The starting design is an antibody Fv modelled against two helical stretches of an Asp23/Gls24 family envelope stress response protein from Acetobacterium. The increases, decreases and neutral effects reported here, like the structures, are computed rather than measured.

Target: MKTEMKNNQSPDINDEMIASIVSLAATGVNGVERISLRITDEIMDKLLLASSIKGVKIVRNPEGLIIWVYIITEPGVDIIKVSEAVQKKVKVAVESMTGFQVSMVNVRIEGSGI

Starting design: VH: QVQLVQSGAEVKKPGSSVKVSCKASGGSISRFAVSWVRQAPGQGLEWMGWIFSGLRFTNYAQKFQGRVIITADESSNTAYMELNSLKSEDTAVYYCAKTGSFGYDSDDFEYHNGLDIWGQGTMVTVSS VL: DIVLTQTPLSLPVSLGDQASISCRSSQSLLQVGGNTYLHWYLQKPGQSPKLLIYKVSNRASGVPDRFSGSGSGTDFTLKISRVEAEDLGVYFCSQFSFLGGFTFGAGTKLELK

The two are predicted to dock like this:
Amino acid sequence: MKTEMKNNQSPDINDEMIASIVSLAATGVNGVERISLRITDEIMDKLLLASSIKGVKIVRNPEGLIIWVYIITEPGVDIIKVSEAVQKKVKVAVESMTGFQVSMVNVRIEGSGI
Amino acid sequence: QVQLVQSGAEVKKPGSSVKVSCKASGGSISRFAVSWVRQAPGQGLEWMGWIFSGLRFTNYAQKFQGRVIITADESSNTAYMELNSLKSEDTAVYYCAKTGSFGYDSDDFEYHNGLDIWGQGTMVTVSS
Amino acid sequence: DIVLTQTPLSLPVSLGDQASISCRSSQSLLQVGGNTYLHWYLQKPGQSPKLLIYKVSNRASGVPDRFSGSGSGTDFTLKISRVEAEDLGVYFCSQFSFLGGFTFGAGTKLELK
């Protein structure tokens, strides 16, 4: 009767879930106000084709995931320190939650809040 | 610091259902996964399932699939576990527990998926 | 399904003894990225479990350095260099995978002789 209950495997972890993990990790960094809703990189649009979560783009390569995350920082932050913290937290969160290797995390600062 | 506070002990009859709540404070439940783990008297720990409401994701242990429903209400910052068709073997202490929070500590980020904060436990007794 | 086998199930000690608890997995716990999500918990009598060691060898906040974890693949060990009264209780190993969730070992009761 309950044949589906014997298989604990699930289908693919899709880009929307990965992007959500990225967003949660990035917005948890002290100094990040929010994910930017604006994507200004024309090369990114061509690489991702369509399905991006706002402010996060993911490219799947044999060597691992390449992630772009676009953030708005709080005023007066150390931009280098914030960017490095975002890179570290995003890589660790995605790898630990999904098991996918992350080869690169690119952080773009789109602005600072007022 | 996140804290998890569970609803009080319950005494139930076989065939009924129980719903245990787990209210978080000091952090949003949308930023971590909440697991439910039970412990029958004198026994070990048994994972039942988890919810990560920020990811809109729920996963159940195979043993409990079809009997357990795990939900979260982000507006009240509370997770719930409902276990249906209770049997005497379901007599146990039921714990909620959280994974490490994403980005919760900006100075020392050491994410892990271990269950780092536990609720106080809820005794559920099923007897005729 | 992954099975974690702990030995011994009961470990009588005197205060000041060294203690060693084994956790063996039915299959390798090495995940992509080189991580191993093998964790240790201590449950003192009448209390909720508390995280002790995460990812094989990392001590949780507030855990004294007399606790150490080691191992790889399928074989893992928790060591206590000098047992204190506050260390008594039941030790559980656990593993995590995103699709499989958590599993726990049966527990090792550390108790006075």

Numbering is sequential along each chain. Binder residues carry VH or VL, and all others belong to the target.

The interface is largely hydrophobic. In CDR-H2, VH Trp50, Phe52, Leu55 and Phe57 together cover target Met17, Ser20, Ile21, Leu24 and Met97. In CDR-H3, VH Phe102 bridges the helices, while VH Phe109 and Tyr111 lie along the second. VH Arg31 supplies hydrogen bonds, and VL Val32, Tyr37 and Phe98 add further packing. Each mutant is compared with the parent sequence, meaning the best design so far.

The mutant with VH Gly103→Ser and VL Gly100→Ser roughly matches the parent sequence in predicted affinity. VH Ser103 only grazes Gly28 and Lys89, as the glycine does, and VL position 100 makes no lasting contact either way. The small side chains seem to fit without adding anything, and neither is kept.

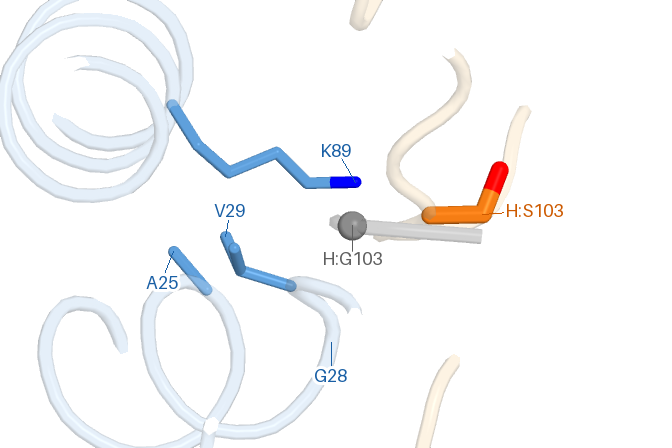
VH Gly103→Ser near target Gly28 and Lys89, with the old side chain gray, the new one orange and target residues blue. The close-ups each come from a single predicted structure, whose polar contacts are dashed; only those that persist from model to model count as bonds in the text.

Binding is evaluated for VH Arg31→Glu with VL Phe98→Trp, which is predicted to hurt it badly. The mutant cannot be placed reliably. In the parent, VH Arg31 hydrogen-bonds to Thr27 and the Leu24 backbone, and VL Phe98 rests against Ile13, Met17 and Met97. Glutamate lacks arginine's donors and tryptophan may crowd the methionines, so either could be responsible.

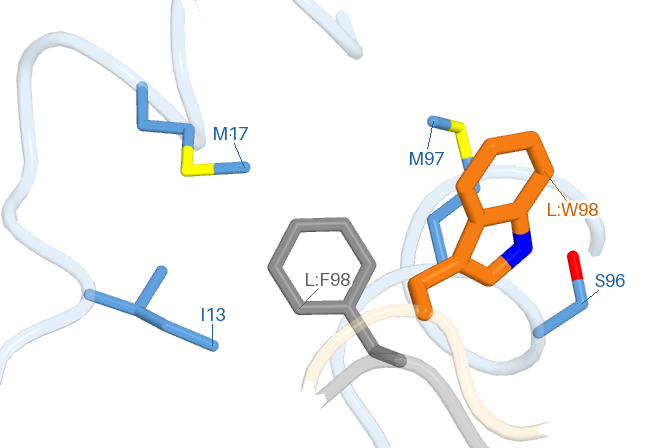
VL Phe98→Trp beside target Ile13, Met17 and Met97.

With VH Phe109→Pro and VH Tyr111→Lys, the modelled complex seems far more loosely bound, and its geometry is uncertain. The original rings lie against Lys89 and against Val92, Ser96 and Met97, respectively. Proline may distort the loop, while lysine brings charge to a mostly nonpolar surface.

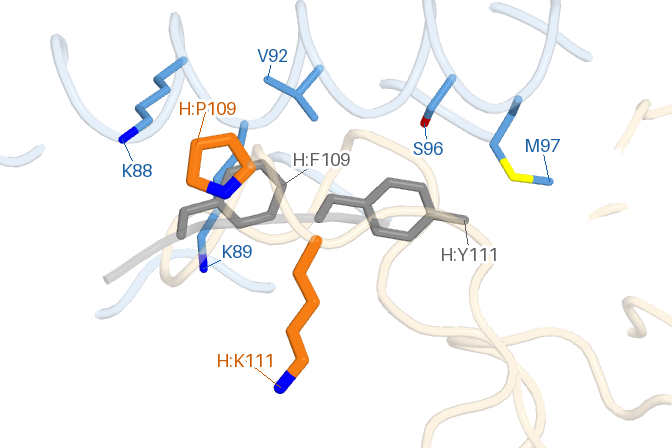
VH Phe109→Pro and Tyr111→Lys, overlaid on the parent pose near target Lys89, Val92 and Met97.

The mutant carrying VH Ser30→Asn, Phe102→Asp and Gly103→Asp is predicted to be a much weaker binder, with no dependable pose. VH Ser30 merely brushes Leu24, but VH Phe102 nestles among Ile21, Leu24, Ala93 and Met97. A carboxylate there would be costly to strip of water, though the other mutations may contribute.

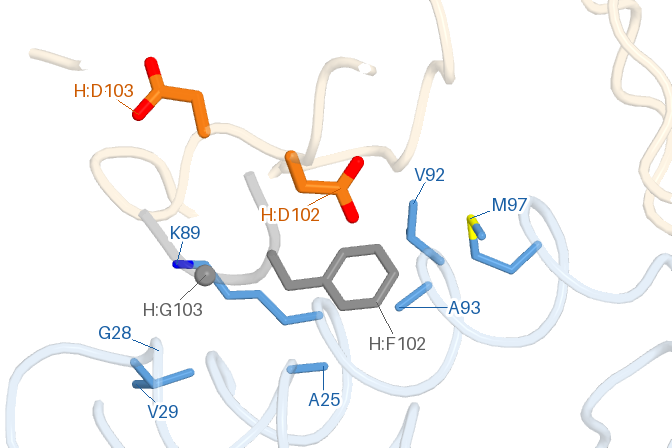
VH Phe102→Asp and Gly103→Asp, overlaid on the parent pose near target Lys89, Ala93 and Met97.

For predicted binding, VH Ser30→Asp with VH Phe102→Met is about neutral. VH Asp30 stays peripheral, and the flexible methionine keeps Ile21, Leu24 and Met97 while giving up Ala93. The pose shifts and VH Leu55 reaches Met17, perhaps compensating. The parent sequence stays.

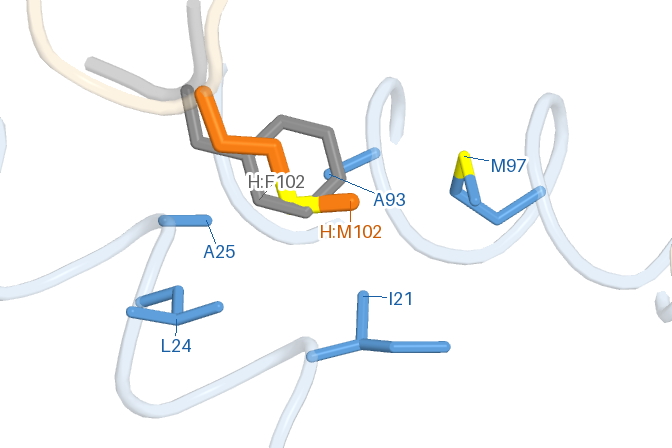
VH Phe102→Met among target Ile21, Leu24, Ala93 and Met97.

Combining VH Phe57→Leu, Phe102→Ile and Gly103→Arg sharply decreases predicted affinity and leaves the pose unresolved. Leucine may not cover Met17 as the VH Phe57 ring does, branched isoleucine may fit poorly between the helices, and arginine puts bulk and positive charge near Lys89.

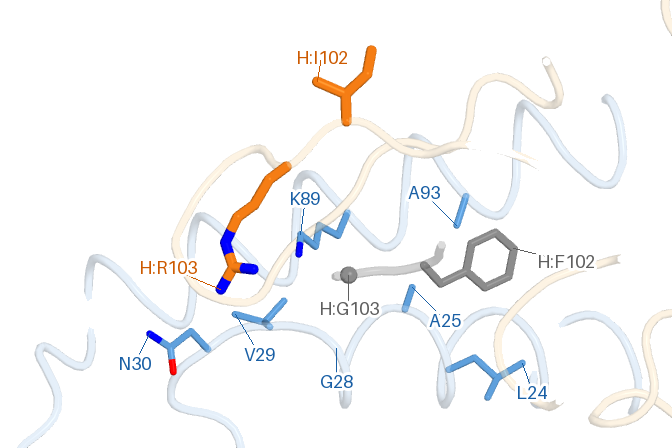
VH Phe102→Ile and Gly103→Arg, overlaid on the parent pose near target Leu24, Gly28 and Lys89.

Next comes VH Leu55→Arg with VL Val32→Asp, which is predicted to hurt binding greatly. No trustworthy complex emerges. VH Leu55 normally sits on Ser20, Ile21 and Leu24, and VL Val32 against Gln101. Both become charged, which looks especially unsuitable on the greasy helix face.

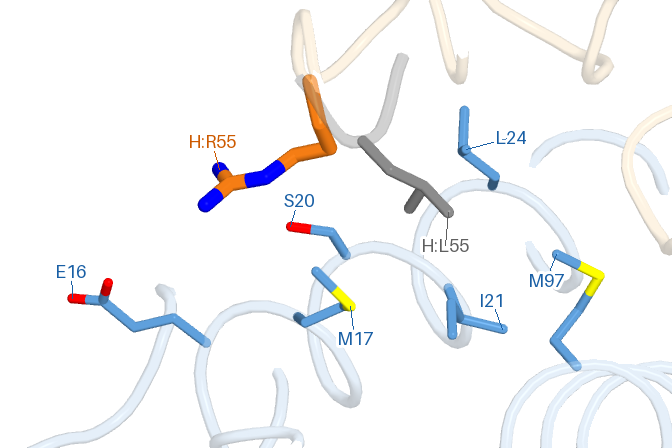
VH Leu55→Arg, overlaid on the parent pose near target Ser20, Ile21 and Leu24.

With VH Ser106→Tyr, VL Tyr37→Leu and VL Phe96→Trp, the modelled complex seems more loosely bound, though the drop is less severe. Its pose is doubtful. In the parent, VH Ser106 has no persistent contact, VL Tyr37 leans on Ser96 and VL Phe96 skims it. Resizing both VL side chains may spoil that fit.

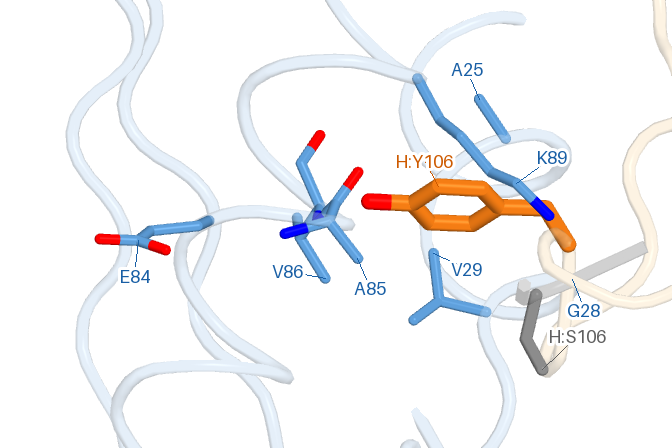
VH Ser106→Tyr, overlaid on the parent pose near target Ala85, Val86 and Lys89.

The mutant with VH Phe102→Gly and VL Gly100→Leu is little different from the parent sequence in predicted binding, and is not kept. Neither new residue holds a contact. The pose shifts, with VH Tyr111 trading Ser96 for Ala93. The contacts do not explain why losing the ring costs so little, but it is evidently dispensable in this mutant.

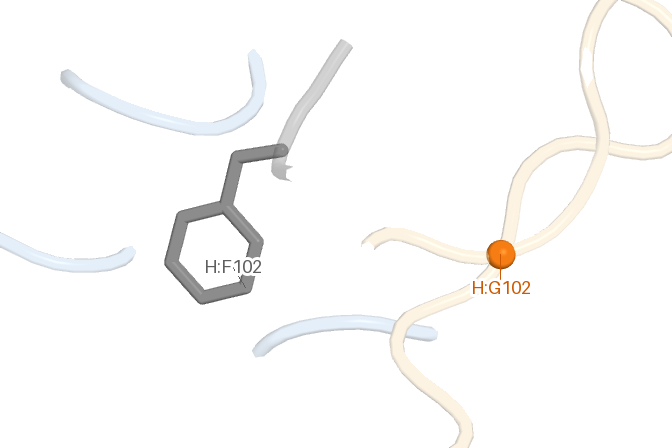
VH Phe102→Gly, with the parent laid onto the new pose and no target residue close enough to draw.

For predicted binding, VH Phe52→Leu with VH Gly103→Arg is strongly detrimental, and the placement becomes unreliable. VH Phe52 spans Leu24 and Met97, which a smaller leucine may not manage. Arginine near Lys89 is also a suspect, having appeared in an earlier loss.

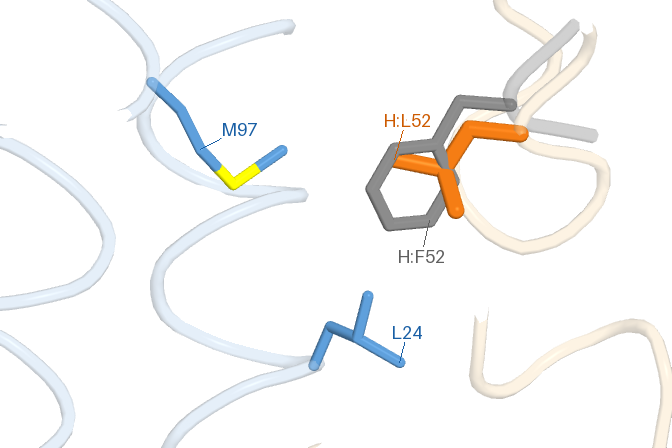
VH Phe52→Leu beside target Leu24 and Met97.

Pairing VH Leu55→Asp with VH Phe102→Trp greatly decreases predicted affinity and yields no credible pose. Aspartate replaces the nonpolar cover over Ile21 and Leu24 with a charge, while tryptophan may be too large for the space between the helices.

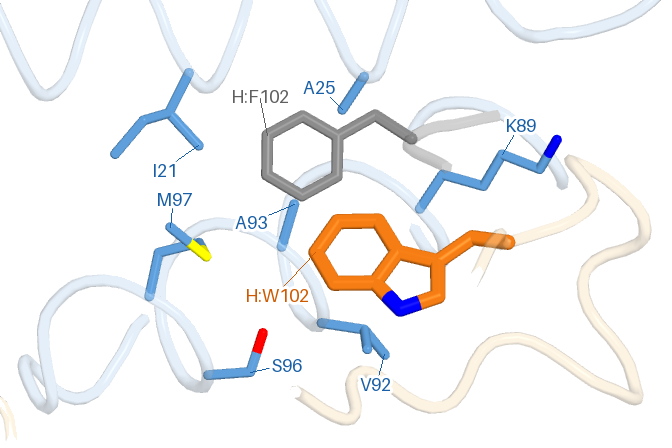
VH Phe102→Trp, overlaid on the parent pose near target Ile21, Ala93 and Met97.

Binding is evaluated for VH Phe102→Leu with VH Tyr104→Arg, which is predicted to help it. Leucine retains Leu24 and Met97 but releases Ile21 and Ala93. Arginine, like the tyrosine, only skirts Gly28 and Lys89. Elsewhere, VH Leu55 gains Met17 and VH Phe109 gains Ala85, while VH Trp50 loses Met97. The gain may reflect this resettling, and neither mutation can be credited alone. This mutant becomes the parent sequence.

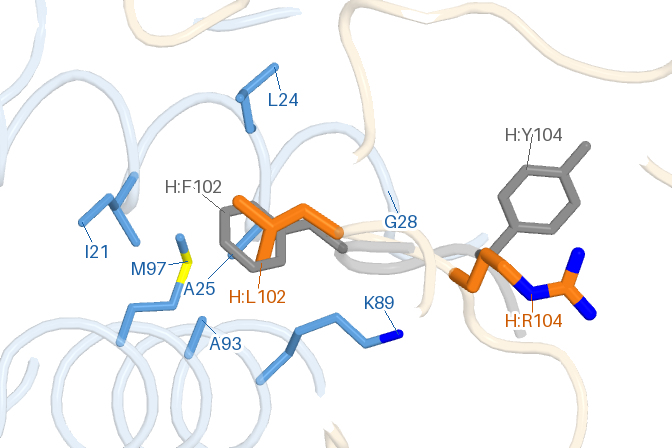
VH Phe102→Leu and Tyr104→Arg near target Leu24, Gly28, Lys89 and Met97.

With VH Phe52→Met, Gly103→His and Glu110→Leu, the modelled complex seems far looser than the new parent, and its arrangement is unclear. VH Glu110 hardly reaches Val92 in the parent. Likelier causes are the loss of the ring over Leu24 and Met97 or the added bulk at VH position 103.

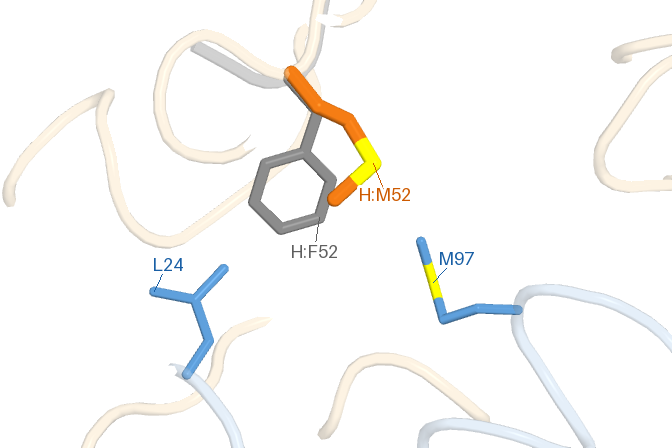
VH Phe52→Met beside target Leu24 and Met97.

The mutant with VH Leu55→Gln and VL Val32→Glu is predicted to bind much more weakly, without a convincing pose. VH Leu55 now covers Met17 as well as Ser20, Ile21 and Leu24, so even an uncharged amide may be too polar. The acid introduced near Gln101 could also be at fault.

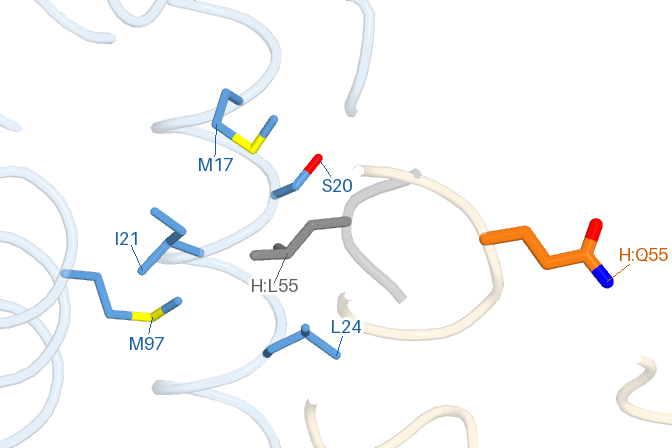
VH Leu55→Gln, overlaid on the parent pose near target Met17, Ile21 and Leu24.

For predicted binding, the combination of VH Arg31→Lys, Gly54→Arg and Asp105→Ser is highly detrimental, leaving the docking in doubt. Lysine keeps the charge but may not reproduce the forked guanidinium's bonds to Leu24 and Thr27. VH Arg54 adds bulk where glycine just clears Leu24, while VH Asp105 has no stable contact to lose.

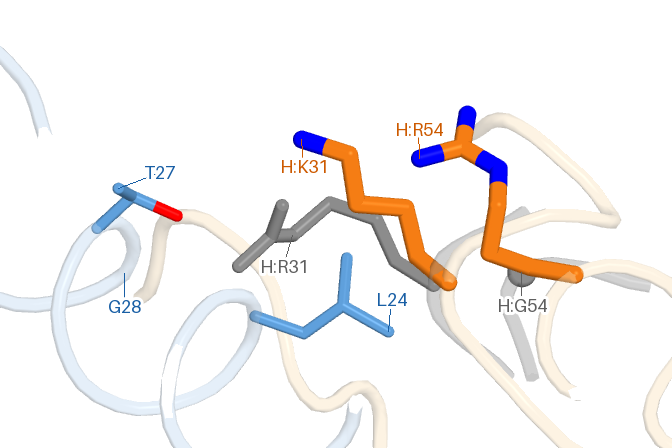
VH Arg31→Lys and Gly54→Arg near target Leu24, Thr27 and Gly28.

Introducing VH Ser30→Ala, Leu55→Ala and Gly103→Tyr decreases predicted affinity by a large margin. VH Ala30 remains marginal, and VH Tyr103 only grazes Gly28. VH Ala55 loses Leu24 and scarcely reaches Met17, Ser20 and Ile21, suggesting that size matters here as well as hydrophobicity. The pose shifts, and VL Phe98 exchanges Met17 for Thr98.

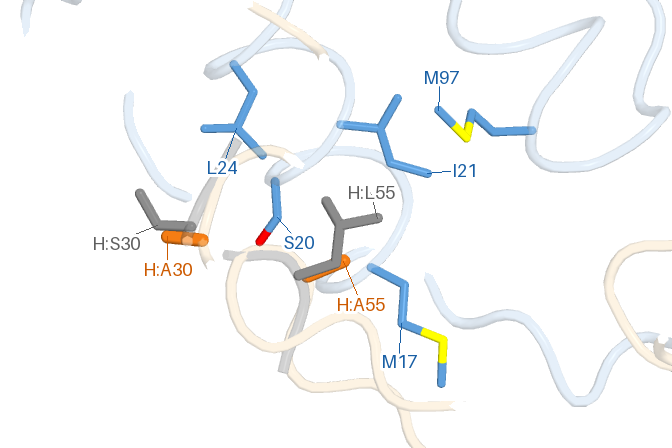
VH Leu55→Ala and Ser30→Ala near target Met17, Ile21 and Leu24.

Binding is evaluated for VH Ser30→Arg, VH Phe52→Tyr and VL Val32→Pro, which together are predicted to help it. Tyrosine preserves the aromatic contact with Leu24 and Met97, while VH Arg30 only brushes Leu24 and VL Pro32 lightly meets Gly99 and Gln101. VL Tyr37 gains a hydrogen bond to the Ser96 backbone, which may outweigh VH Leu102 losing Met97 and VH Phe109 losing Ala85. All three mutations are carried forward, their separate effects unknown.

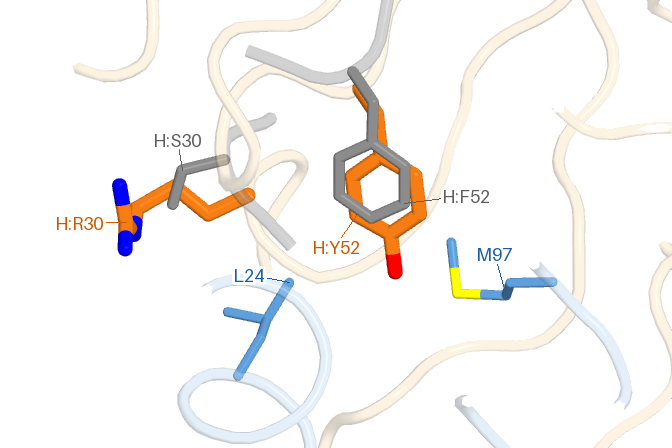
VH Phe52→Tyr and Ser30→Arg near target Leu24 and Met97.

This last mutant is the best overall and is predicted to bind far better than the start. It carries VH Ser30→Arg, Phe52→Tyr, Phe102→Leu and Tyr104→Arg, plus VL Val32→Pro.

Final design: VH: QVQLVQSGAEVKKPGSSVKVSCKASGGSIRRFAVSWVRQAPGQGLEWMGWIYSGLRFTNYAQKFQGRVIITADESSNTAYMELNSLKSEDTAVYYCAKTGSLGRDSDDFEYHNGLDIWGQGTMVTVSS VL: DIVLTQTPLSLPVSLGDQASISCRSSQSLLQPGGNTYLHWYLQKPGQSPKLLIYKVSNRASGVPDRFSGSGSGTDFTLKISRVEAEDLGVYFCSQFSFLGGFTFGAGTKLELK

Its final model, which is moderately confident, shows polar contacts not seen in the stepwise comparisons. VH Arg104 forms a salt bridge with Glu74 and a hydrogen bond to the backbone of target Val32. The backbones of VH Leu102 and Gly103 hydrogen-bond to Lys89, and VH Asn113 bonds to the Ser96 backbone.

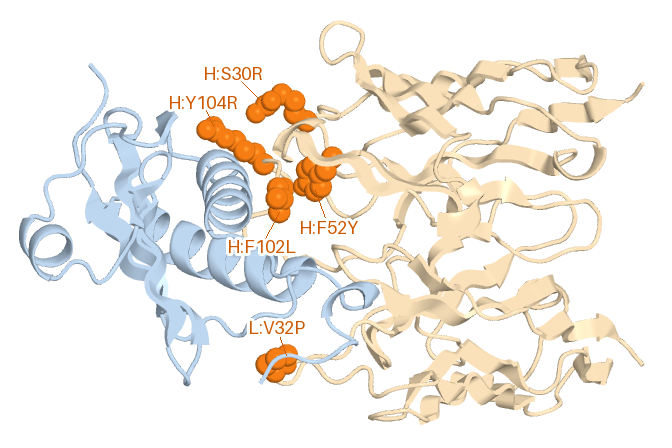
The whole final complex, with the target pale blue, the binder pale orange and side chains that differ from the start as orange spheres.

For this target, the predictions favor nonpolar cover over Met17, Ile21, Leu24 and Met97, surrounded by hydrogen bonds. That means leucine at VH 55 and aromatic rings at VH 52, 57, 109 and 111 and VL 98. They also favor arginine at VH 31 for Leu24 and Thr27, arginine at VH 104 near Glu74, and tyrosine at VL 37 for Ser96. VH 102 accepts leucine, methionine or even glycine in the combinations tried, and VH 30 tolerates varied side chains.

The predictions argue against polar or very small residues at VH 55, losing the ring at VH 52, bulk or charge at VH 103, and acids at VL 32. Every mutant combines mutations, so these preferences are inferred from patterns rather than established position by position.